# Mutating a nanobody against a PilZ domain-containing protein

The target is a PilZ domain-containing protein from Sphingomonadaceae, possibly just one domain of it. The binder is a 126-residue nanobody, numbered sequentially along its chain.

Target sequence: MASRWRRRRVCELRAEGMAQMVALRDISGSGARLDTRHPPALGAQVELRHPHAGSIIARVSEIGEGEIRISFDRQEGSVAFALGAIAADMTRD

Starting nanobody: QVQLQESGGGLVQAGGSLRLSCAASGNTFNIFLMGWYRQAPGKERELVASIISGGSTFYADSVKGRFTISRDNAKNTVYLQMNSLKPEDTAVYYCAALESESDLRYFFGGDGQNYWGQGTQVTVSS

Folding the sequences together gives this model.
């Protein structure tokens, strides 16, 4: 049950020749928080790939313990990406 | 606080059309996103389409060009127009709603923002 829904939270994060699996903690039209043990450098450009919402380019804006915050370029697509990730995660209660 | 009621399901021939409706009632002021999911027997539930109050939409690849989601904010009702129906569209269709602020802020792993309807059966015969 819980592991099934964690798969829908899991994304691929790509930064400068490396890829890792990360988990979404939250998302909005302006950015996301991600669980990771291997944060890219602060300010690094990254690509976040979601299995259902597609991909988006972002930058690392904060690094914390076990997590990072990324900010989306506030261009077209950030709301569509967020909407796709949210819709894929919603479950019947 | 929020109740969702689907309608419009039924039996239809392949190539036909149906229009689903989902009316939201109760404390609906903070309903930001509404959408449709479907589940066929023996398959996992899948997202079909979603829409936010500002009009932005998202569609599963399997329905793009055939299905259209729309929302009447005055009635708190979302519609799914389903055209060119195929037997593989056969499923129970569920309406869902998300409470959130206008920025789409969403916390994964939480379950206090979501509401679901009871589902409506769509059957497409060949």
């Amino acid at each position: 049950m819980a592991s099934r829904w964690r798969r829908r939270r899991v994304c691929e994060l790509r930064a400068e020749g490396m890829a890792q699996m990360v988990a979404l903690r939250d998302i909005s039209g302006s950015g996301a928080r991600l669980d990771t043990r291997h944060p890219p450098a602060l300010g690094a450009q990254v690509e976040l790939r979601h299995p259902h919402a597609g991909s988006i380019i972002a930058r690392v804006s904060e690094i914390g313990e076990g997590e990072i915050r990324i900010s989306f370029d506030r261009q077209e697509g950030s709301v569509a990406f967020a909407l796709g990730a949210i819709a894929a995660d919603m479950t019947r209660d | 606080q929020v109740q969702l009621q689907e309608s419009g399901g039924g039996l239809v021939q392949a190539g036909g059309s149906l229009r689903l409706s989902c009316a939201a009632s109760g404390n609906t002021f903070n309903i930001f996103l509404m959408g449709w999911y479907r589940q066929a027997p023996g398959k996992e539930r899948e997202l079909v389409a979603s829409i936010i109050s500002g009009g932005s939409t998202f569609y599963a690849d399997s329905v793009k060009g055939r299905f259209t989601i729309s929302r009447d904010n005055a009635k708190n009702t979302v519609y799914l127009q389903m055209n060119s129906l195929k037997p593989e569209d056969t499923a129970v269709y569920y309406c869902a709603a998300l409470e959130s602020e206008s920025d789409l802020r969403y916390f994964f792993g939480g379950d206090g923002q979501n509401y679901w309807g009871q589902g409506t059966q769509v059957t497409v015969s060949s």

The site has two main parts. A target helix presents nonpolar Leu83, Ile86, Ala87 and Met90, with Asp89 and Arg92 around its far end. Beside it runs a strand from Leu24 to Ser28, near an arginine-rich N-terminal helix.

All structures and binding effects here are predictions, with no measurements behind them. Each trial mutates the nanobody and is compared with the parent sequence, meaning the best design so far.

## Trial 1: phenylalanine 58 to leucine, phenylalanine 108 to lysine, aspartate 111 to tyrosine

Phe58 in CDR2 rests on target Ala53 and Gly84. In CDR3, Phe108 sits between the target's strand and helix, while Asp111 has no steady partner. The variant scores far below the parent sequence and has no reliable binding pose. Burying lysine at 108 is a plausible cause, though the mutations are not separated.

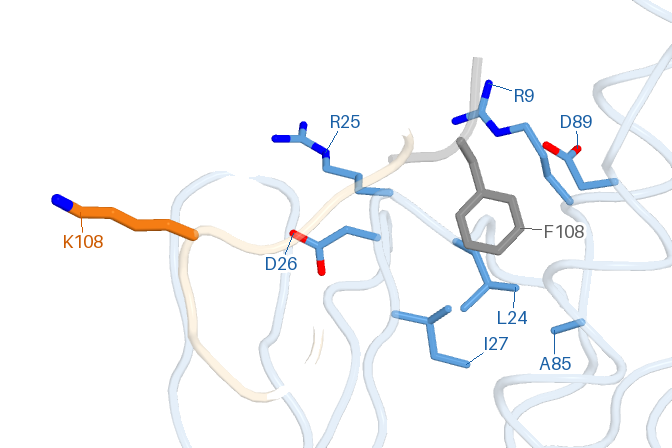
Phenylalanine 108 to lysine on the parent pose, with the old side chain gray, the new one orange and target residues, including Leu24, Ile27 and Ala85, blue. Dashes in these pictures mark polar contacts in a single prediction; the discussion ignores those that don't recur across predictions.

## Trial 2: alanine 96 to proline

Ala96, at the base of CDR3, only grazes target Met90. Proline scores below the parent sequence, and the nanobody's placement becomes uncertain. Lacking a backbone NH, proline may disturb the strand that launches the loop.

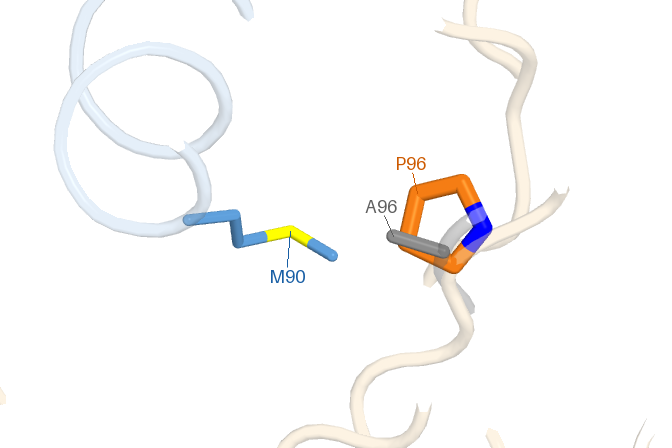
Alanine 96 to proline, beside target Met90.

## Trial 3: phenylalanine 108 to aspartate

Phe108 contacts target Arg9, Leu24 through Ile27, Ala85 and Asp89, and its backbone pairs with that of Arg25. With aspartate, the design scores far below the parent sequence and finds no convincing pose. Despite the arginines around it, this pocket probably needs nonpolar bulk.

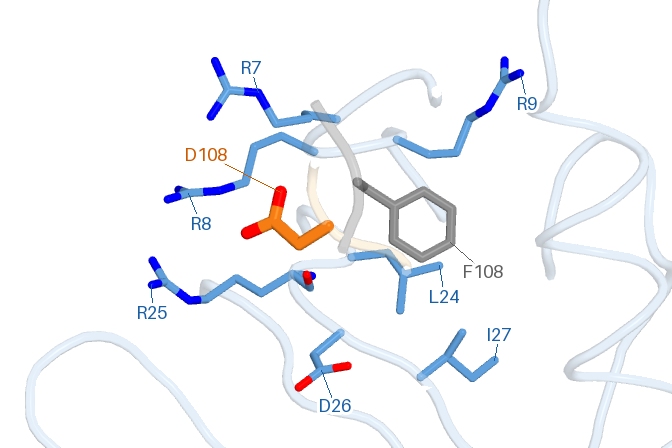
Phenylalanine 108 to aspartate, with target Arg9, Arg25 and Ile27.

## Trial 4: asparagine 114 to leucine

Asn114, late in CDR3, lies against target Met90. Leucine scores far below the parent sequence, leaving no dependable complex to inspect. A methionine neighbour makes the spot look greasy, but the exposed backbone at the helix end may prefer a hydrogen-bond donor.

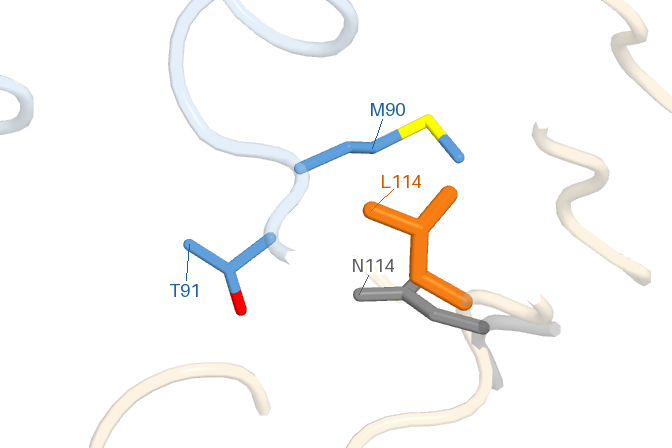
Asparagine 114 to leucine on the parent pose, near target Met90 and Thr91.

## Trial 5: arginine 105 to leucine

Arg105 in CDR3 forms a salt bridge with target Asp26 and touches Ser28, but also approaches the target's positive Arg33 and Arg69. The mutant scores far below the parent sequence, with its pose unresolved. Any relief from repulsion seems outweighed by placing a hydrophobic group on a charged surface.

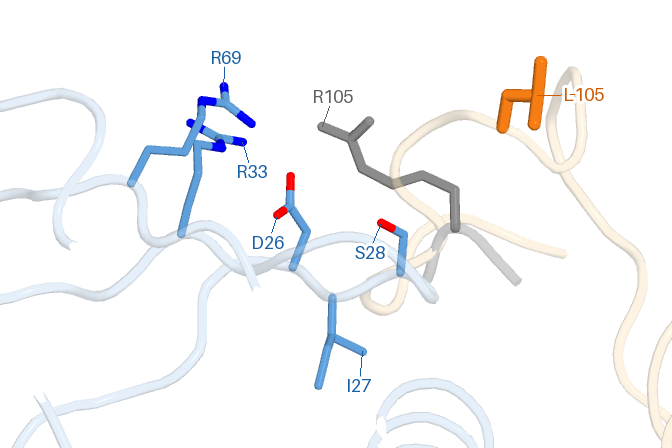
Arginine 105 to leucine on the parent pose, near target Asp26, Arg33 and Arg69.

## Trial 6: leucine 104 to glutamine, phenylalanine 108 to tyrosine, asparagine 114 to tyrosine

These CDR3 residues meet target Ile86, the strand-side pocket and Met90, respectively. Together the replacements score far below the parent sequence, and no trustworthy pose emerges. Added polarity at 104 or 108 could be responsible, as could bulk at 114.

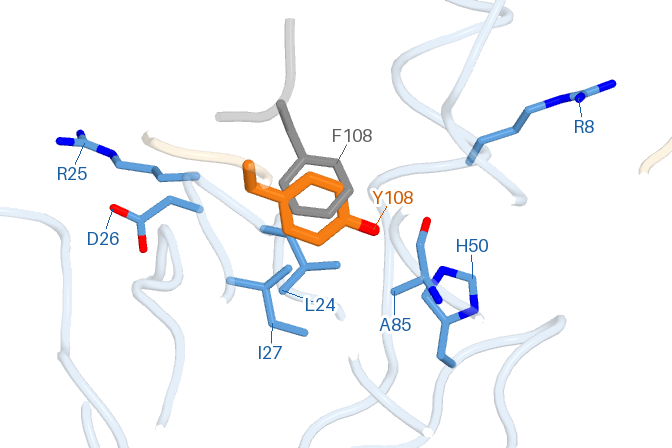
Phenylalanine 108 to tyrosine on the parent pose, among target Leu24, Ile27, His50 and Ala85.

## Trial 7: serine 50 to lysine

Ser50 in CDR2 brushes target Leu83 and Ala87. Lysine scores far below the parent sequence, and the binder cannot be placed reliably. There is probably little room for a long, charged side chain against this nonpolar face.

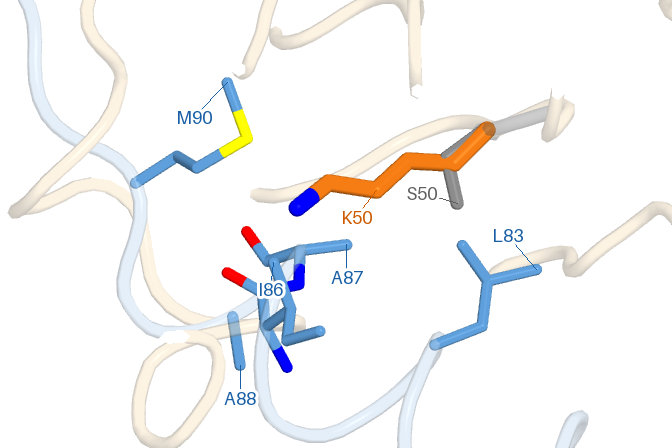
Serine 50 to lysine on the parent pose, facing target Leu83, Ile86 and Ala87.

## Trial 8: asparagine 114 to arginine

Asn114's partner is still target Met90. Arginine scores far above the parent sequence and is carried forward. It packs against target Met90 and Arg92 and hydrogen-bonds to the backbone of both. Reaching the carbonyls at the helix end, which leucine cannot bond to, likely outweighs the nearby positive charge of Arg92.

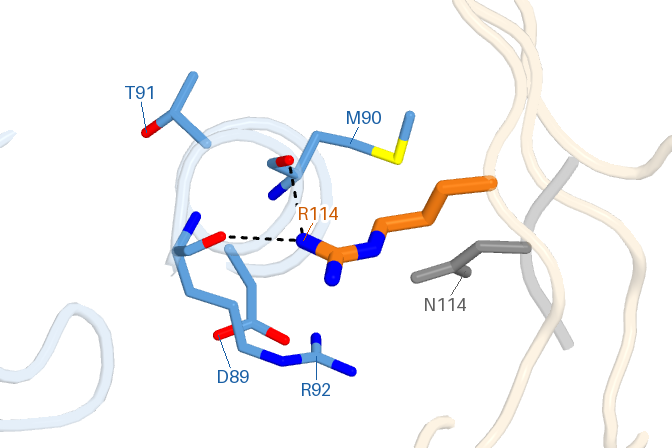
Asparagine 114 to arginine, with target Asp89 through Arg92.

## Trial 9: tyrosine 106 to phenylalanine

Tyr106 in CDR3 pairs its backbone with target Ile27, leans on Ile86 and Asp89, and hydrogen-bonds to Asp89 and Arg92. Without its hydroxyl, the design scores far below the parent sequence.

The pose shifts, leaving Phe106 just grazing target Ser28. Some contacts form elsewhere, but binder Arg105 loses its salt bridge and Phe108 leaves target Arg9. The hydroxyl appears to hold the loop in register.

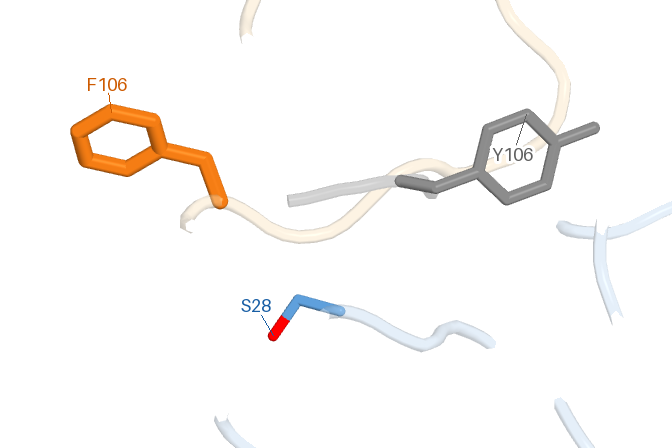
Tyrosine 106 to phenylalanine near target Ser28, with the parent laid onto the new pose.

## Trial 10: leucine 33 to isoleucine, tyrosine 106 to histidine, glycine 110 to alanine

Leu33 in CDR1 touches target Leu83 and Ala87, Tyr106 links the target's strand and helix, and the Gly110 backbone bonds to target Arg92. This combination scores below the parent sequence.

In a shifted pose, Ile33 meets target Leu83 and Ile86, His106 has no stable partner, and Ala110 makes only glancing contacts. The resemblance to trial 9 points toward the missing tyrosine without proving it responsible.

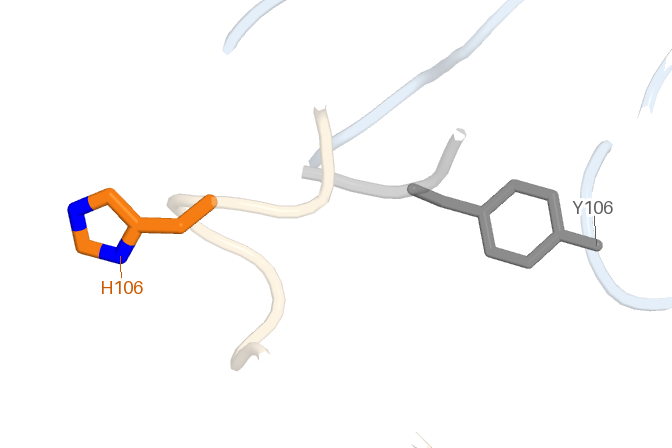
Tyrosine 106 to histidine, with the parent laid onto the new pose.

## Trial 11: arginine 105 to leucine, phenylalanine 107 to proline, arginine 114 to threonine

Arg105 and Phe107 both contact target Asp26, while Arg114 holds the helix end. The result scores far below the parent sequence and lacks a credible pose. Leucine at 105 has already done badly alone, and threonine is probably too short to replace arginine's bonds.

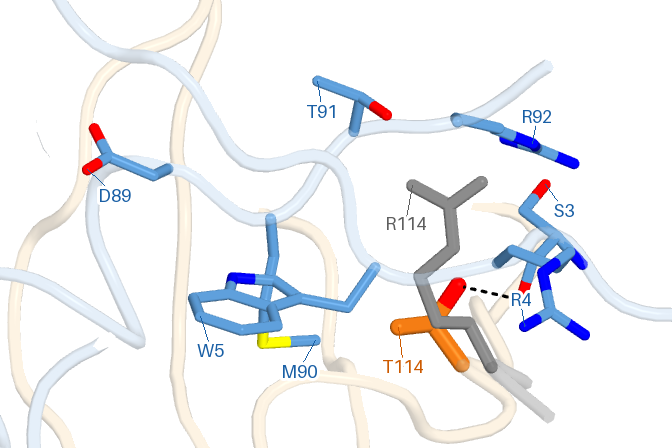
Arginine 114 to threonine, with target Arg4, Trp5, Met90 and Arg92.

## Trial 12: leucine 98 to phenylalanine

Leu98 in CDR3 rests against target Met90. Phenylalanine scores far below the parent sequence. It still touches Met90, while binder Leu33 loses target Ala87. Crowding is possible, but these small changes do not explain so large a drop.

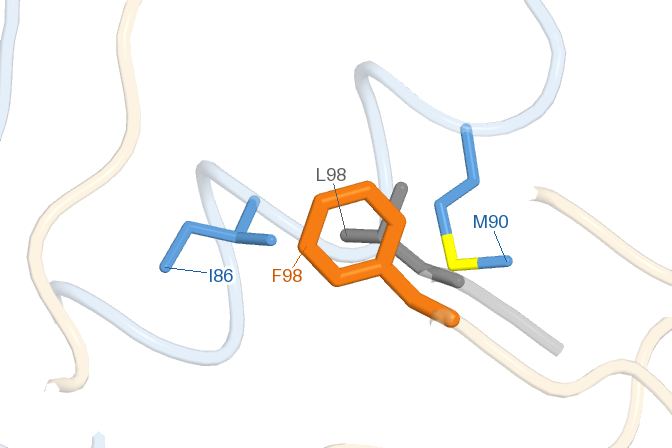
Leucine 98 to phenylalanine, beside target Ile86 and Met90.

## Trial 13: serine 50 to glycine, leucine 98 to phenylalanine, phenylalanine 107 to arginine

Ser50 skims target Leu83 and Ala87, Leu98 meets Met90, and Phe107 lies on Asp26. The variant scores far below the parent sequence.

Phe98 reaches target Ile86 as well as Met90, but Gly50 has no steady contact and Arg107 scarcely meets the strand. Binder Phe58 also leaves target Ala53. Given trial 12, Phe98 could be enough to explain the drop.

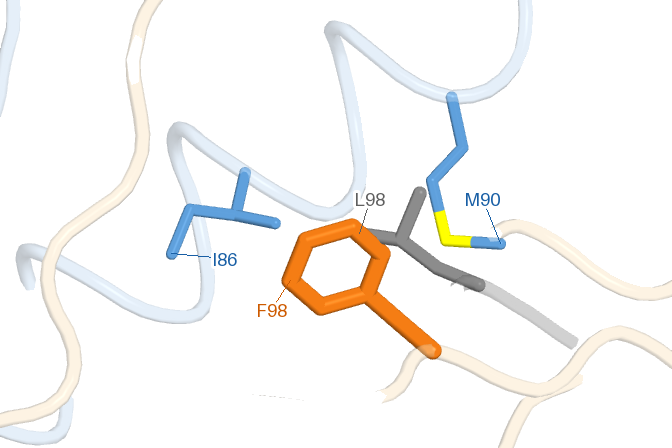
Leucine 98 to phenylalanine in the combined variant, with target Ile86 and Met90.

## Trial 14: leucine 33 to aspartate, alanine 97 to isoleucine, glycine 109 to asparagine

Leu33 covers target Leu83 and Ala87. Ala97 lightly touches target Met90, as Gly109 does Asp89 and Arg92. The set scores far below the parent sequence, with no well-defined pose. A carboxylate against the nonpolar helix is a likely liability, although either CDR3 mutation could contribute.

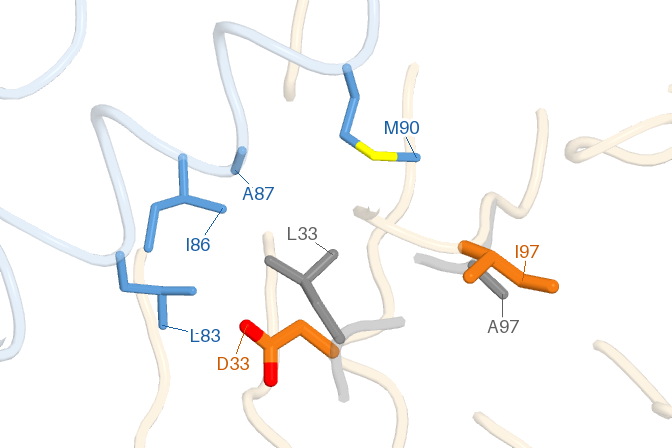
Leucine 33 to aspartate and alanine 97 to isoleucine on the parent pose, near target Leu83, Ala87 and Met90.

## Trial 15: phenylalanine 58 to tyrosine, arginine 105 to proline, arginine 114 to isoleucine

Phe58 sits on target Ala53, Leu83 and Gly84, and the arginines engage target Asp26 and the helix end. This design scores far below the parent sequence, and its placement is doubtful. Isoleucine cannot make Arg114's side-chain hydrogen bonds and proline may distort CDR3, but the blame cannot be divided.

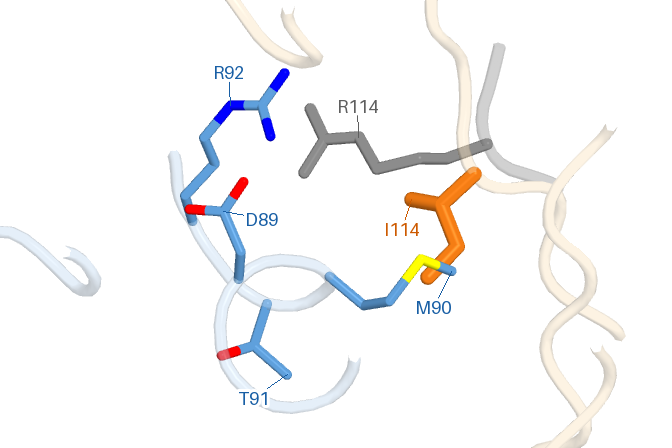
Arginine 114 to isoleucine on the parent pose, near target Asp89 through Arg92.

## Trial 16: phenylalanine 32 to tyrosine, phenylalanine 107 to histidine, glycine 112 to aspartate

Phe32 in CDR1 touches target Ile86, Phe107 lies on target Asp26, and Gly112 in CDR3 has no regular partner. The combination scores above the parent sequence, and all three mutations are kept.

His107 hydrogen-bonds to the backbone of target Arg25, Asp112 grazes target Arg92, and Tyr32 has no steady contact. Binder Leu33 gains target Ile86, while Leu104 gains target Val79 and a backbone bond with Gly29. Binder Arg105 loses its salt bridge but also moves away from target Arg69. The loop may be seated better, though no single mutation can take the credit.

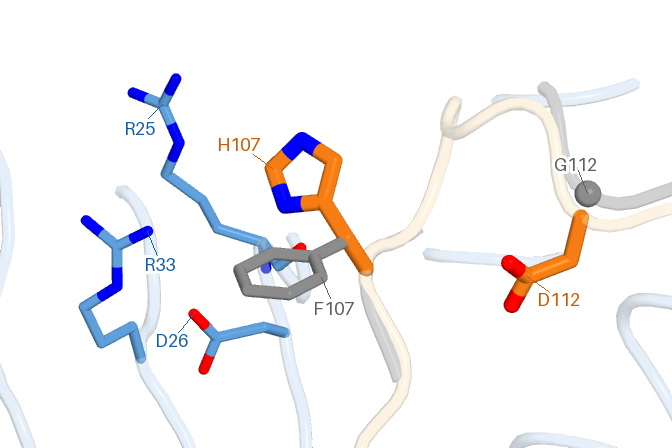
Phenylalanine 107 to histidine and glycine 112 to aspartate, with target Arg25, Asp26 and Arg33.

## Trial 17: phenylalanine 108 to methionine

Phe108 still fills the pocket lined by target Leu24, Ile27 and Ala85. Methionine scores below the parent sequence. It keeps the ring's contacts except target Asp26, but the recent gains at binder Leu33 and Leu104 disappear, even as the Arg105 salt bridge returns. A flexible nonpolar chain seems to suit the pocket better than a charge, yet brace the loop less well than phenylalanine.

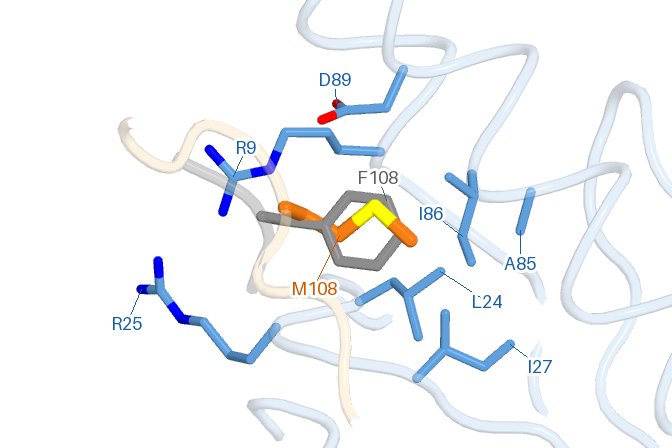
Phenylalanine 108 to methionine, among target Arg9, Leu24, Ile27 and Ala85.

## Trial 18: phenylalanine 58 to tyrosine

Phe58 contacts target Ala53, Leu83 and Gly84. With the added hydroxyl, the design scores far below the parent sequence. The ring trades target Ala53 for Ala80. Binder Arg114 gains a bond to the target's Asp89 backbone, but Tyr37 and Leu104 lose theirs to target Ala87 and Gly29. Accommodating the hydroxyl probably strains the wider interface.

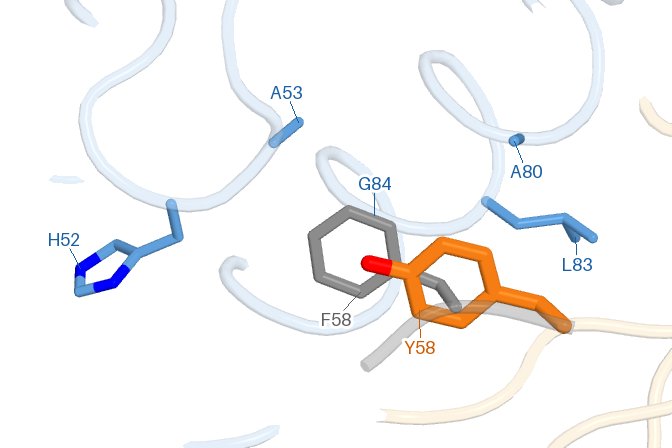
Phenylalanine 58 to tyrosine, with target Ala53, Ala80, Leu83 and Gly84.

## Trial 19: alanine 97 to tyrosine

Ala97 makes only marginal contact with target Met90. Tyrosine scores far below the parent sequence and engages Met90 no better. Binder Arg105 regains its salt bridge, while Leu104 loses target Gly29, Val79 and Ala82, suggesting that bulk at the base of CDR3 displaces residues further along.

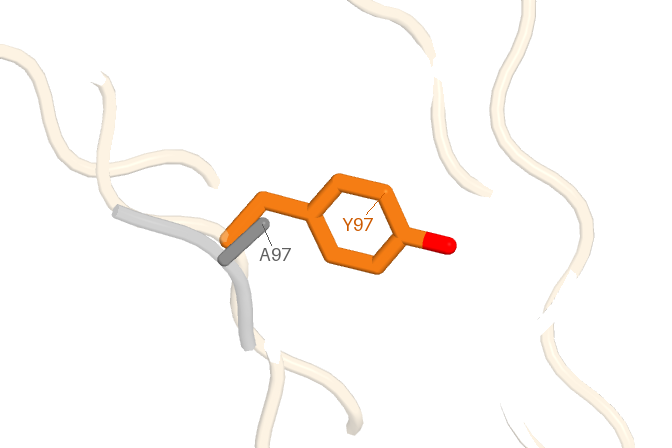
Alanine 97 to tyrosine, with no target residue close enough to draw.

## The resulting design

The best design comes from trial 16 and scores far above the start. It carries asparagine 114 to arginine, plus phenylalanine 32 to tyrosine, phenylalanine 107 to histidine and glycine 112 to aspartate.

Final nanobody: QVQLQESGGGLVQAGGSLRLSCAASGNTFNIYLMGWYRQAPGKERELVASIISGGSTFYADSVKGRFTISRDNAKNTVYLQMNSLKPEDTAVYYCAALESESDLRYHFGGDDQRYWGQGTQVTVSS

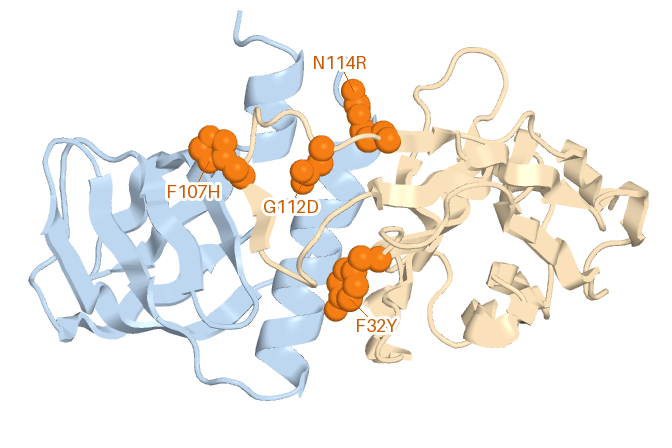
The whole final complex, with the target pale blue, the binder pale orange and the mutated side chains as orange spheres.

## What this target wants from a binder

Along the target helix, the predictions favor closely fitted nonpolar side chains: binder Leu33, Leu47, Ile52, Phe58, Leu98, Leu104 and Trp116. From the framework, Tyr37 adds a hydrogen bond to the target's Ala87 backbone, and Glu44 a salt bridge with target Arg8.

In CDR3, they favor phenylalanine at 108 for the pocket, tyrosine at 106 to link strand and helix, and arginine at 114 to bond with the helix end. Histidine at 107 adds a bond to the target backbone, though it is supported only as part of a combination. Arginine is preferred to leucine at 105, yet its salt bridge appears dispensable.

For predicted binding, avoid charge at 108 or against the nonpolar helix face, hydrophobic replacements at 114, proline at 96, and extra bulk at 50, 97 or 98. Treat phenylalanine and tyrosine as distinct choices, since the same hydroxyl is favored at 106 and costly at 58.